# Shaping an antibody to the surface of WhiB

The surface that this antibody covers on WhiB, a transcriptional regulator from Streptomyces, is built from short helices and the loops between them. It offers a patch rich in aromatic side chains, a run of acidic residues, and a helical stretch that mixes polar and hydrocarbon groups. The binder is an Fv, a pair of heavy and light variable domains.

The target sequence: MDWRARGLCLTEDPDLFFPIGGFNSGPAAIQTDEAKAVCRHCPVTRQCLAWAVDAGPVEGIWGGTTEGERRALRRRAVRASRATESAA

The starting Fv: VH: EVQLVESGGGVVQPGGSLRLSCAASGFEDDKYKMSWIRQAPGKGLEWVSGIRVRSGITYYRDSVKGRFTISRDNSRKTLYLQMNSLRAEDTAVYYCARTEKRDRGGTPIAYWGQGTTVTVSS VL: DIVMTQTPLSLPVTPGEPASISCRSNQDLIFHFGKYFLEWYLQKPGQSPRLLIYKASDRDSGVPDRFSGSGAGTDFTLRISRVEAEDVGVYYCMQSLKSPHTFGQGTKVDIK

The predicted pose of the binder on its target:
Amino acid sequence: MDWRARGLCLTEDPDLFFPIGGFNSGPAAIQTDEAKAVCRHCPVTRQCLAWAVDAGPVEGIWGGTTEGERRALRRRAVRASRATESAA
Amino acid sequence: EVQLVESGGGVVQPGGSLRLSCAASGFEDDKYKMSWIRQAPGKGLEWVSGIRVRSGITYYRDSVKGRFTISRDNSRKTLYLQMNSLRAEDTAVYYCARTEKRDRGGTPIAYWGQGTTVTVSS
Amino acid sequence: DIVMTQTPLSLPVTPGEPASISCRSNQDLIFHFGKYFLEWYLQKPGQSPRLLIYKASDRDSGVPDRFSGSGAGTDFTLRISRVEAEDVGVYYCMQSLKSPHTFGQGTKVDIK
């Protein structure tokens, strides 16, 4: 089954998923929350997030996350992997 | 039947103000955007400002940010563009525009008004 | 901002012959795993613009099938298979992927 075609975001106006404004600006935060709300109801949010984390830096809201959040997730995964290797 | 009717255009001097209105009728959905799109005499189309009707989030092209304010009265289903500090370069026909979601996805601009003319001259 | 570039800017045509208009963006117009968010509009003389094509290739209701859109990524084409006199006007491409939405410069199609 191709989960890529089942994203709820595909029926929305795409510019919702590209927040405008600086970090913590009111409009950007509101737009981000709205986009995340779409993703929270999406049947394929987990697959979308996993893809976006693995793809490297991609612009916009994917799988309910910003790129900054995905960078943090990637850093945690690297630290966990190195800790496991060291303990082994 | 969806209808968009603009009004409020006119002649003003540089530095002046105008408020454009767009009366909208014939729709029940709030998952759309409304926009102002302008066309200077003999020139192409230029997107000016937009608003997401449900959330009220607004967008502006850089050249009008701080001078123009888009807003909407949901109870009257009227879109406004408050234009302050007008410049000669703002002279154009201003169109009210509305997106509509298509069954196959996408939200193109399906509805355009007739336009209202703004002339900024000394 | 996404910059849209149309060519040609002026297109004299003979009725019955094909016509093509190119639209190029400085950024990929794909949204996630979906389609390309490029639209084509026609402004006939003295009229407001009218939607022809959305998502690069989807013809809107009531648009004659002689109009077709194609393209991917950053390069898109509007084709008229057999131009009719009523097709005269200015054609605009627009990206609808990100705000601010941006138009190409327009292509004036006129009878030779």

Nothing here is measured in a lab: every structure is modelled, and every effect is judged from a computed assessment of the interface.

Binder residues carry H: for the heavy chain or L: for the light chain, and residues without a prefix belong to the target. Numbering runs sequentially along each chain and follows no antibody scheme. Each step applies one or more changes to the baseline, the best design up to that point.

## CDR-H2 and the light-chain loops

What follows from H:R52F/H:S55P/L:L97W? This variant is a poorer predicted binder, and the starting design stays the baseline. At the start, H:Arg52 in CDR-H2 forms a salt bridge with Asp13 and rests against Leu16, H:Ser55 grazes Glu34, and L:Leu97 in CDR-L3 lies on Pro14. The variant cannot be placed reliably on the target, so there are no new contacts to read. Losing a positive charge beside an acidic loop is a plausible cost, but proline also constrains the backbone and tryptophan needs more room than leucine.

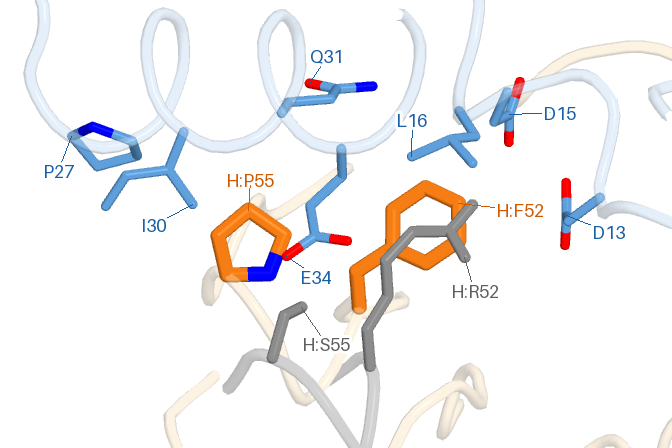
H:R52F/H:S55P near Asp13, Asp15, Leu16 and Glu34, with old side chains in gray, new ones in orange and target residues in blue. Each close-up shows one of several predicted models, with close polar atoms joined by dashes; the description keeps to bonds found in a majority of the models.

How does H:Y59S/L:F33D/L:L97I/L:S99Q compare? Predicted binding is about the same, and the baseline stands. H:Ser59 gives up the tyrosine's packing on Ile20 and its hydrogen bond to Gln31. In CDR-L1, L:Phe33 sits among Trp3, Arg4, Trp51 and Trp62, whereas the aspartate meets only Leu10.

Other contacts appear. L:Ile97 shifts from Pro14 to Phe18, and L:Gln99 keeps the serine's hydrogen bond to Asp15 while leaning on Asp15 and Ile20. H:Thr107 hydrogen-bonds to Asp13, and L:His32 gains packing on Phe18 and a backbone hydrogen bond to Arg4. These gains may offset the lost aromatic packing.

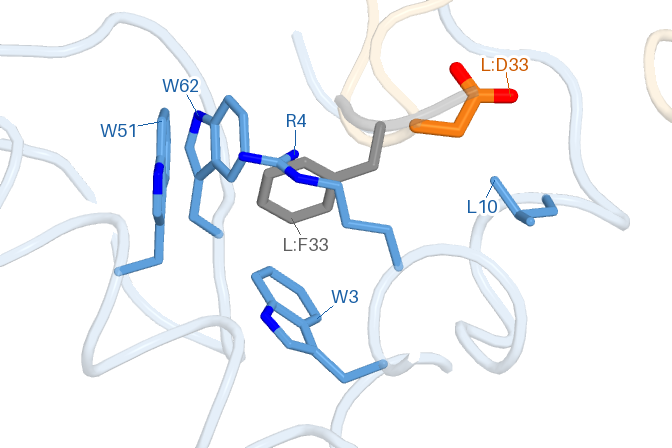
L:F33D with Trp3, Arg4, Leu10, Trp51 and Trp62.

What does H:Y59F do on its own? It is predicted to be harmless, with no gain, and is not kept. Phenylalanine preserves the packing on Ile20 but lacks the hydroxyl that bonds to Gln31. That hydrogen bond seems to add little, perhaps because water can satisfy the same groups.

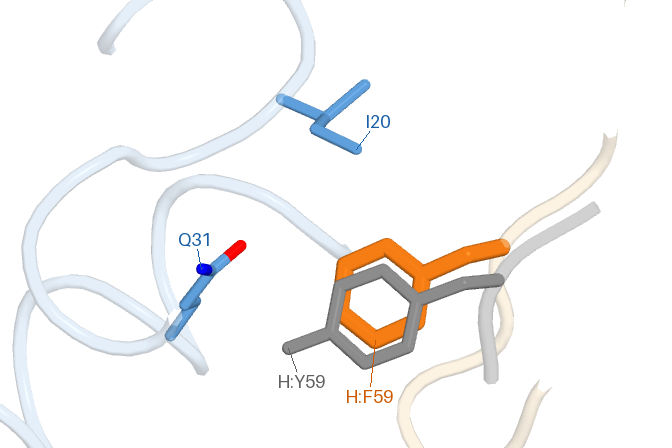
H:Y59F beside Ile20 and Gln31.

Where does H:K33R/L:F33G/L:F37Y/L:L97M lead? The design is predicted to bind more weakly and is set aside. In the baseline, H:Lys33 of CDR-H1 pairs with Asp13 and Asp15, L:Phe33 meets the tryptophan cluster, and L:Phe37 and L:Leu97 flank Pro14. The model finds no convincing arrangement for the variant. Glycine removes a whole ring, but so does the aspartate tolerated earlier at L:33, so ring loss alone is an incomplete explanation. Arginine keeps the charge of lysine in a different shape, and any of the changes could contribute.

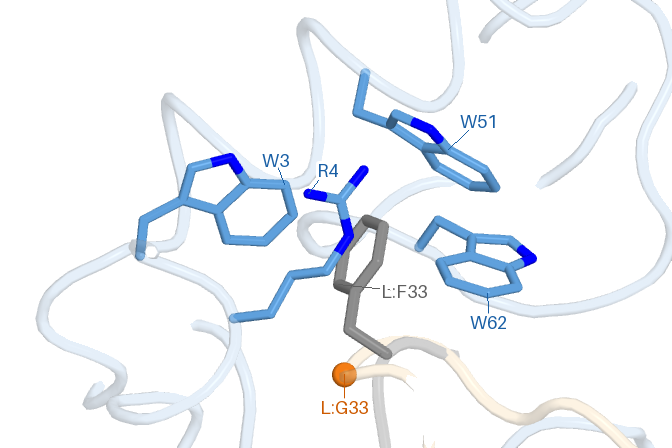
L:F33G with Trp3, Arg4, Trp51 and Trp62.

## The rim of CDR-L1 and the CDR-H3 loop

What is the effect of L:K35Q? It yields a better predicted binder, which becomes the baseline. L:Lys35 in CDR-L1 has no lasting contact with the target, and the glutamine only brushes Leu10. A neutral amide may sit more comfortably than a charge at the edge of a hydrophobic patch, though so light a contact explains little.

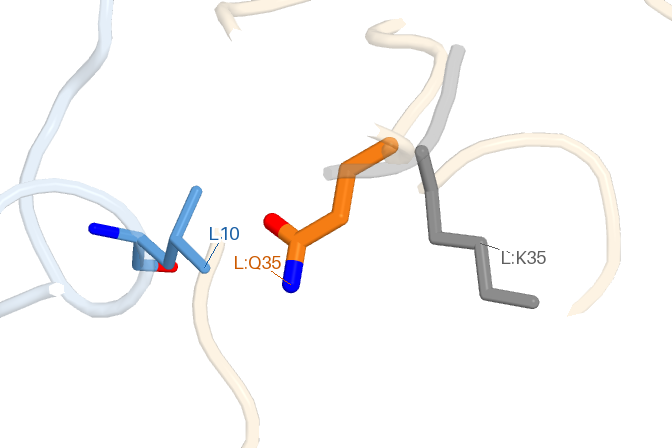
L:K35Q next to Leu10.

And H:D103G, in CDR-H3? This change is predicted to be helpful and is carried forward. Neither aspartate nor glycine holds a contact with the target, so the contacts do not account for the gain. Glycine may let the loop take a more suitable shape, or removing a negative charge may ease the approach to an acidic surface.

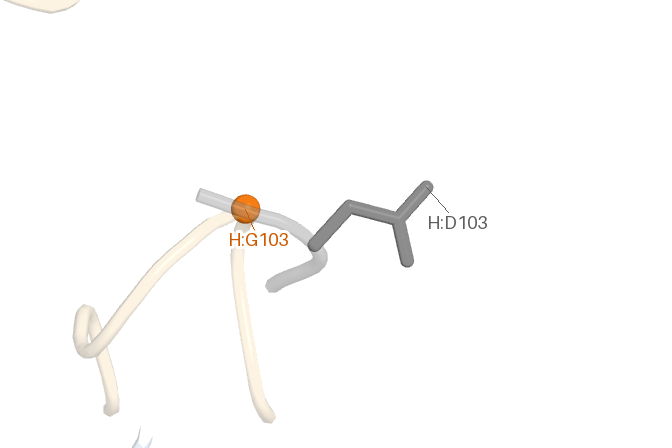
H:D103G, with no target residue close enough to be drawn.

What comes of H:Y32T/H:K101Q/H:T107N/L:S96A? The variant is predicted to bind more tightly, and the whole set enters the baseline. In CDR-H3, H:Thr107 only rests against Asp13, while the asparagine also hydrogen-bonds to it, a natural pairing of amide and carboxylate. L:Ala96 in CDR-L3 keeps the serine's faint contact with Pro14 and comes just within reach of Asp13. Position H:32 in CDR-H1 has no stable target contact with either side chain.

There are losses too: H:Gln101 drops the lysine's hydrogen bond to the Thr11 backbone, and H:Arg52 no longer pairs with Asp13. The asparagine is an appealing explanation for the net gain, but its share cannot be separated from the others.

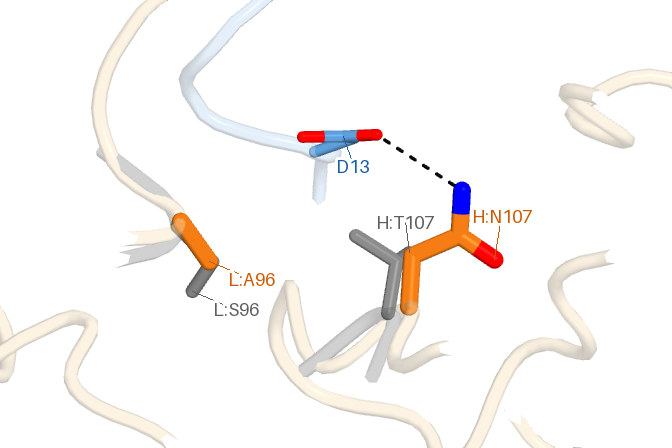
H:T107N/L:S96A around Asp13.

Does reversing a charge with H:R104D matter? The change is predicted to be neutral, so the baseline keeps its arginine. Both side chains merely skim Leu10 and Thr11, and neither forms a salt bridge with the target. Charge seems to count for little at this CDR-H3 position, which cautions against a purely electrostatic reading of H:D103G next door.

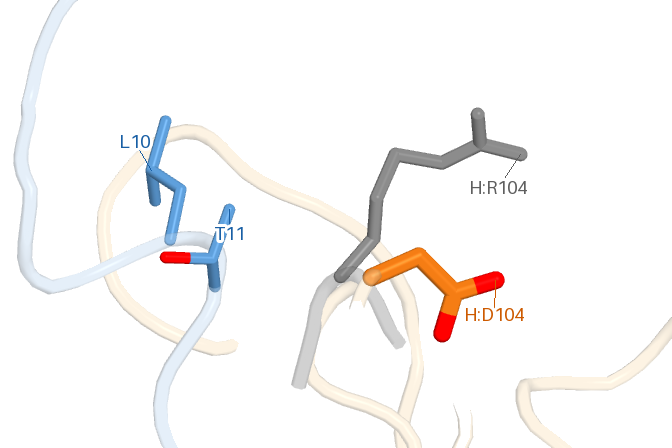
H:R104D near Leu10 and Thr11.

## Around Asp15, Ile20 and Gln31

What happens with H:Y59P? Predicted binding holds level, and the change is not adopted. Proline still packs against Ile20 but cannot hydrogen-bond to Gln31. Meanwhile H:Arg52, which pairs with Asp15 in this baseline, switches to Glu34. As with phenylalanine, the bond to Gln31 looks dispensable, and now the aromatic ring does too.

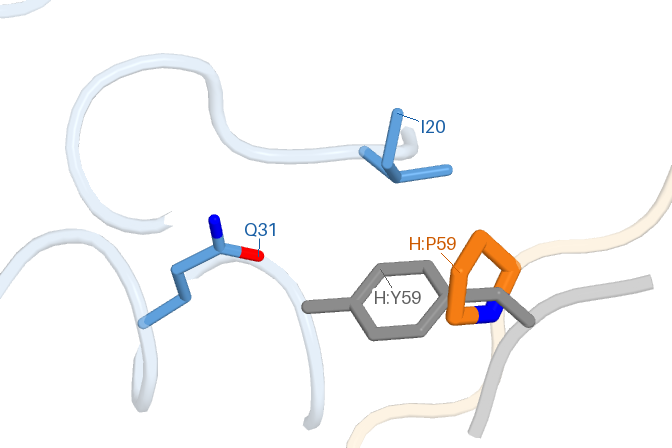
H:Y59P beside Ile20 and Gln31.

How does L:S99R fare in CDR-L3? It is predicted to be harmful and is dropped. L:Ser99 hydrogen-bonds to Asp15. Arginine packs against that residue, forms a salt bridge with it, bonds to its backbone and reaches Gln31 as well. These richer contacts do not explain the decline. One possibility is that a bulky cation crowds a site where H:Lys33 and H:Arg52 already supply positive charge. That would fit the earlier tolerance of neutral glutamine here, although it came with other changes.

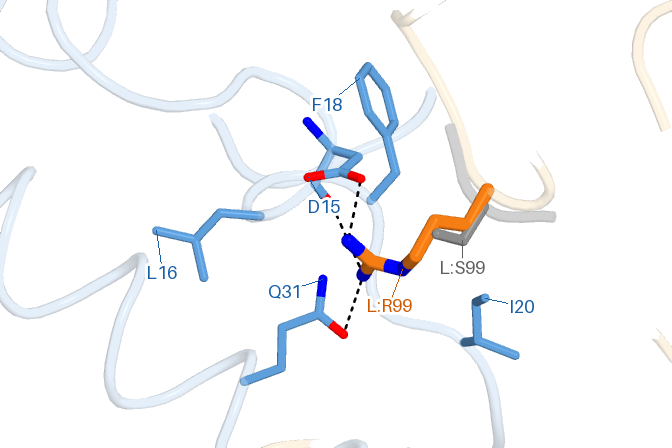
L:S99R among Asp15, Leu16, Phe18, Ile20 and Gln31.

What does H:I57G/H:Y59P/H:R104D produce? It gives a better predicted binder and a new baseline. H:Ile57 in CDR-H2 lies against Ile30 and Gln31, while glycine has only a glancing contact with Pro27. H:Pro59 scarcely reaches Ile20 and lacks the tyrosine's bond to Gln31, and H:Asp104 remains at the fringe of Leu10 and Thr11.

The new contacts come from neighbours. H:Arg54 packs against Glu34 and forms a salt bridge with it, and H:Arg52 leaves its pairing with Asp15 and settles against Gln31. Smaller side chains may let CDR-H2 reseat on this helix. Since H:Y59P and H:R104D are each neutral alone, H:I57G is probably involved, but it may need its partners.

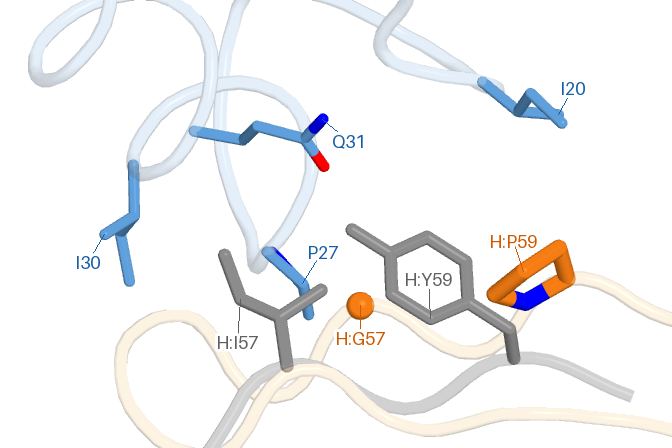
H:I57G/H:Y59P with Ile20, Pro27, Ile30 and Gln31.

## CDR-L1 and the loops around it

What is the result of L:L38V? The variant is predicted to bind more weakly, and the baseline keeps leucine. Neither side chain has a persistent contact with the target. Yet L:His32, in the same CDR-L1 loop, loses its hydrogen bond to the Ile61 backbone, while H:Arg52 regains its salt bridge with Asp15. The shorter, branched valine may alter how the loop is supported, at least in this background.

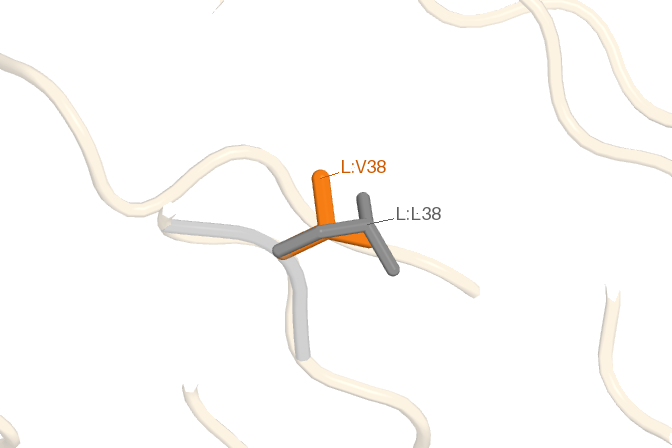
L:L38V, with no target residue near enough to show.

What about H:R52G/H:R54Y/H:G105S/L:F31V? This is a far poorer predicted binder and is not kept. In the baseline, H:Arg52 lies along Leu16 and Gln31, H:Arg54 pairs with Glu34, and H:Gly105 makes a backbone-to-backbone hydrogen bond with Thr11. L:Phe31 nestles among Cys9, Pro14, Phe17 and Phe18. No dependable complex emerges for the variant. Removing positive charges, restricting a glycine and shrinking a central ring probably weakens several parts of the interface at once, but the blame cannot be divided.

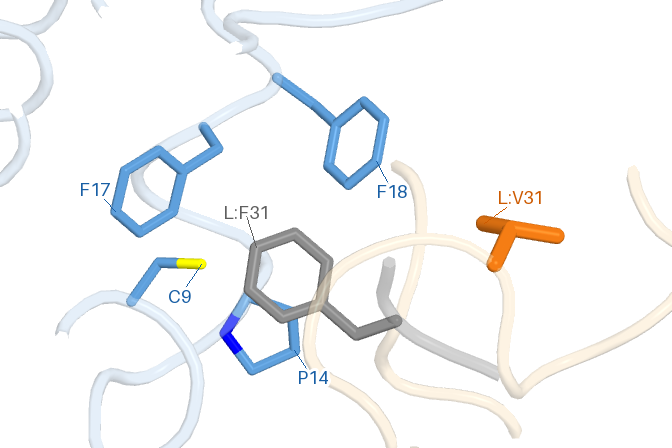
L:F31V with Cys9, Pro14, Phe17 and Phe18, the variant laid onto the earlier design's pose.

Does L:D60L make a difference? Predicted binding is essentially unchanged, and the baseline stays. This CDR-L2 position makes no regular contact with the target as aspartate or as leucine, which probably explains why such different chemistries serve equally.

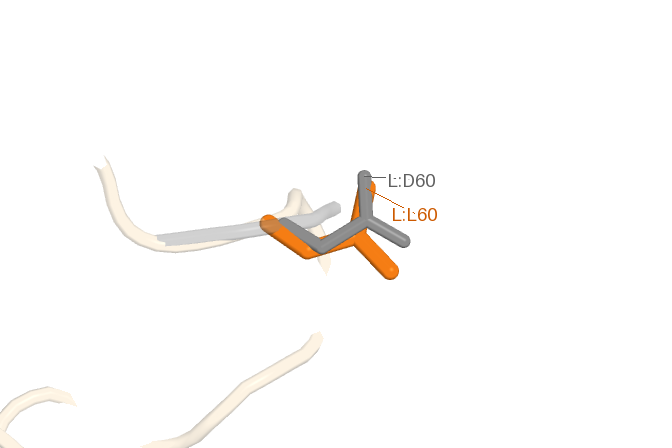
L:D60L, with no target residue within drawing distance.

How does L:F37G/L:L38V/L:D60L turn out? The set is predicted to be harmless but no better, and is not adopted. Glycine removes the packing of L:Phe37 on Pro14, and L:Leu97 loses its hold on Pro14 too. L:Val38 and L:Leu60 remain off the target. In exchange, L:Gln35 hydrogen-bonds to the Leu10 backbone, H:Ser55 packs against Pro27, and H:Arg52 pairs with Asp15. L:L38V is predicted to be harmful alone yet is tolerated here, so its effect appears to depend on its company, perhaps on the freedom that an adjacent glycine gives the loop.

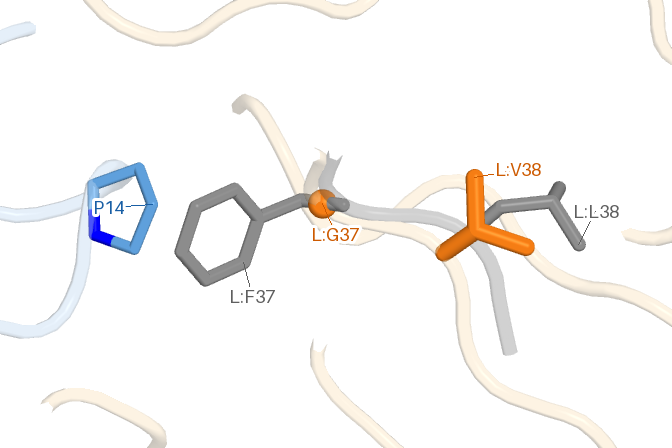
L:F37G/L:L38V near Pro14.

## What the WhiB surface asks for

The best design is the baseline established by H:I57G/H:Y59P/H:R104D, which also carries L:K35Q, H:D103G and H:Y32T/H:K101Q/H:T107N/L:S96A. It is a far better predicted binder than the starting Fv, and its interface is modelled with confidence.

Its sequence: VH: EVQLVESGGGVVQPGGSLRLSCAASGFEDDKTKMSWIRQAPGKGLEWVSGIRVRSGGTPYRDSVKGRFTISRDNSRKTLYLQMNSLRAEDTAVYYCARTEQRGDGGNPIAYWGQGTTVTVSS VL: DIVMTQTPLSLPVTPGEPASISCRSNQDLIFHFGQYFLEWYLQKPGQSPRLLIYKASDRDSGVPDRFSGSGAGTDFTLRISRVEAEDVGVYYCMQALKSPHTFGQGTKVDIK

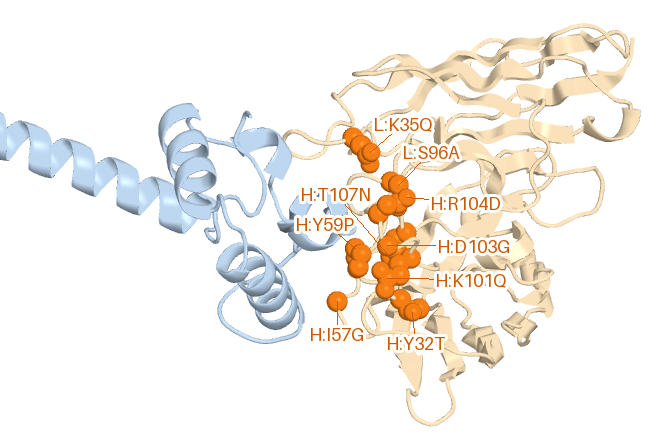
The whole final complex, with the target in pale blue, the binder in pale orange and the side chains that differ from the start as orange spheres.

On the hydrophobic patch, the predictions favor rings and hydrocarbon side chains from the light chain. L:Phe31 covers Cys9, Pro14, Phe17 and Phe18, with L:Leu97 helping over Pro14 and Phe18. L:His32 lies against Cys9 and Trp62 and bonds to the Ile61 backbone. L:Phe33 meets the tryptophans and L:Phe37 meets Pro14, although each can be replaced without predicted loss when other contacts shift.

At the acidic residues, the favored design places positive charges precisely: H:Lys31 at Glu12, H:Lys33 at Asp13 and Asp15, H:Arg54 at Glu34, and L:Lys98 at Glu59. Neutral hydrogen bonders complete the pattern, with H:Asn107 at Asp13, L:Ser99 at Asp15 and the H:Gly105 backbone at Thr11. Many of these roles rest on modelled contacts rather than on single changes.

Around the edges, the predictions favor glutamine at L:35, glycine at H:103, and glycine at H:57 together with proline at H:59, in a design where H:Arg52 and H:Ser55 pack against Gln31. Positions H:104 and L:60 appear tolerant. The predictions argue against arginine at L:99, valine at L:38 on its own, and sets of changes that strip out the CDR-H2 arginines or disturb the acidic and aromatic contacts together.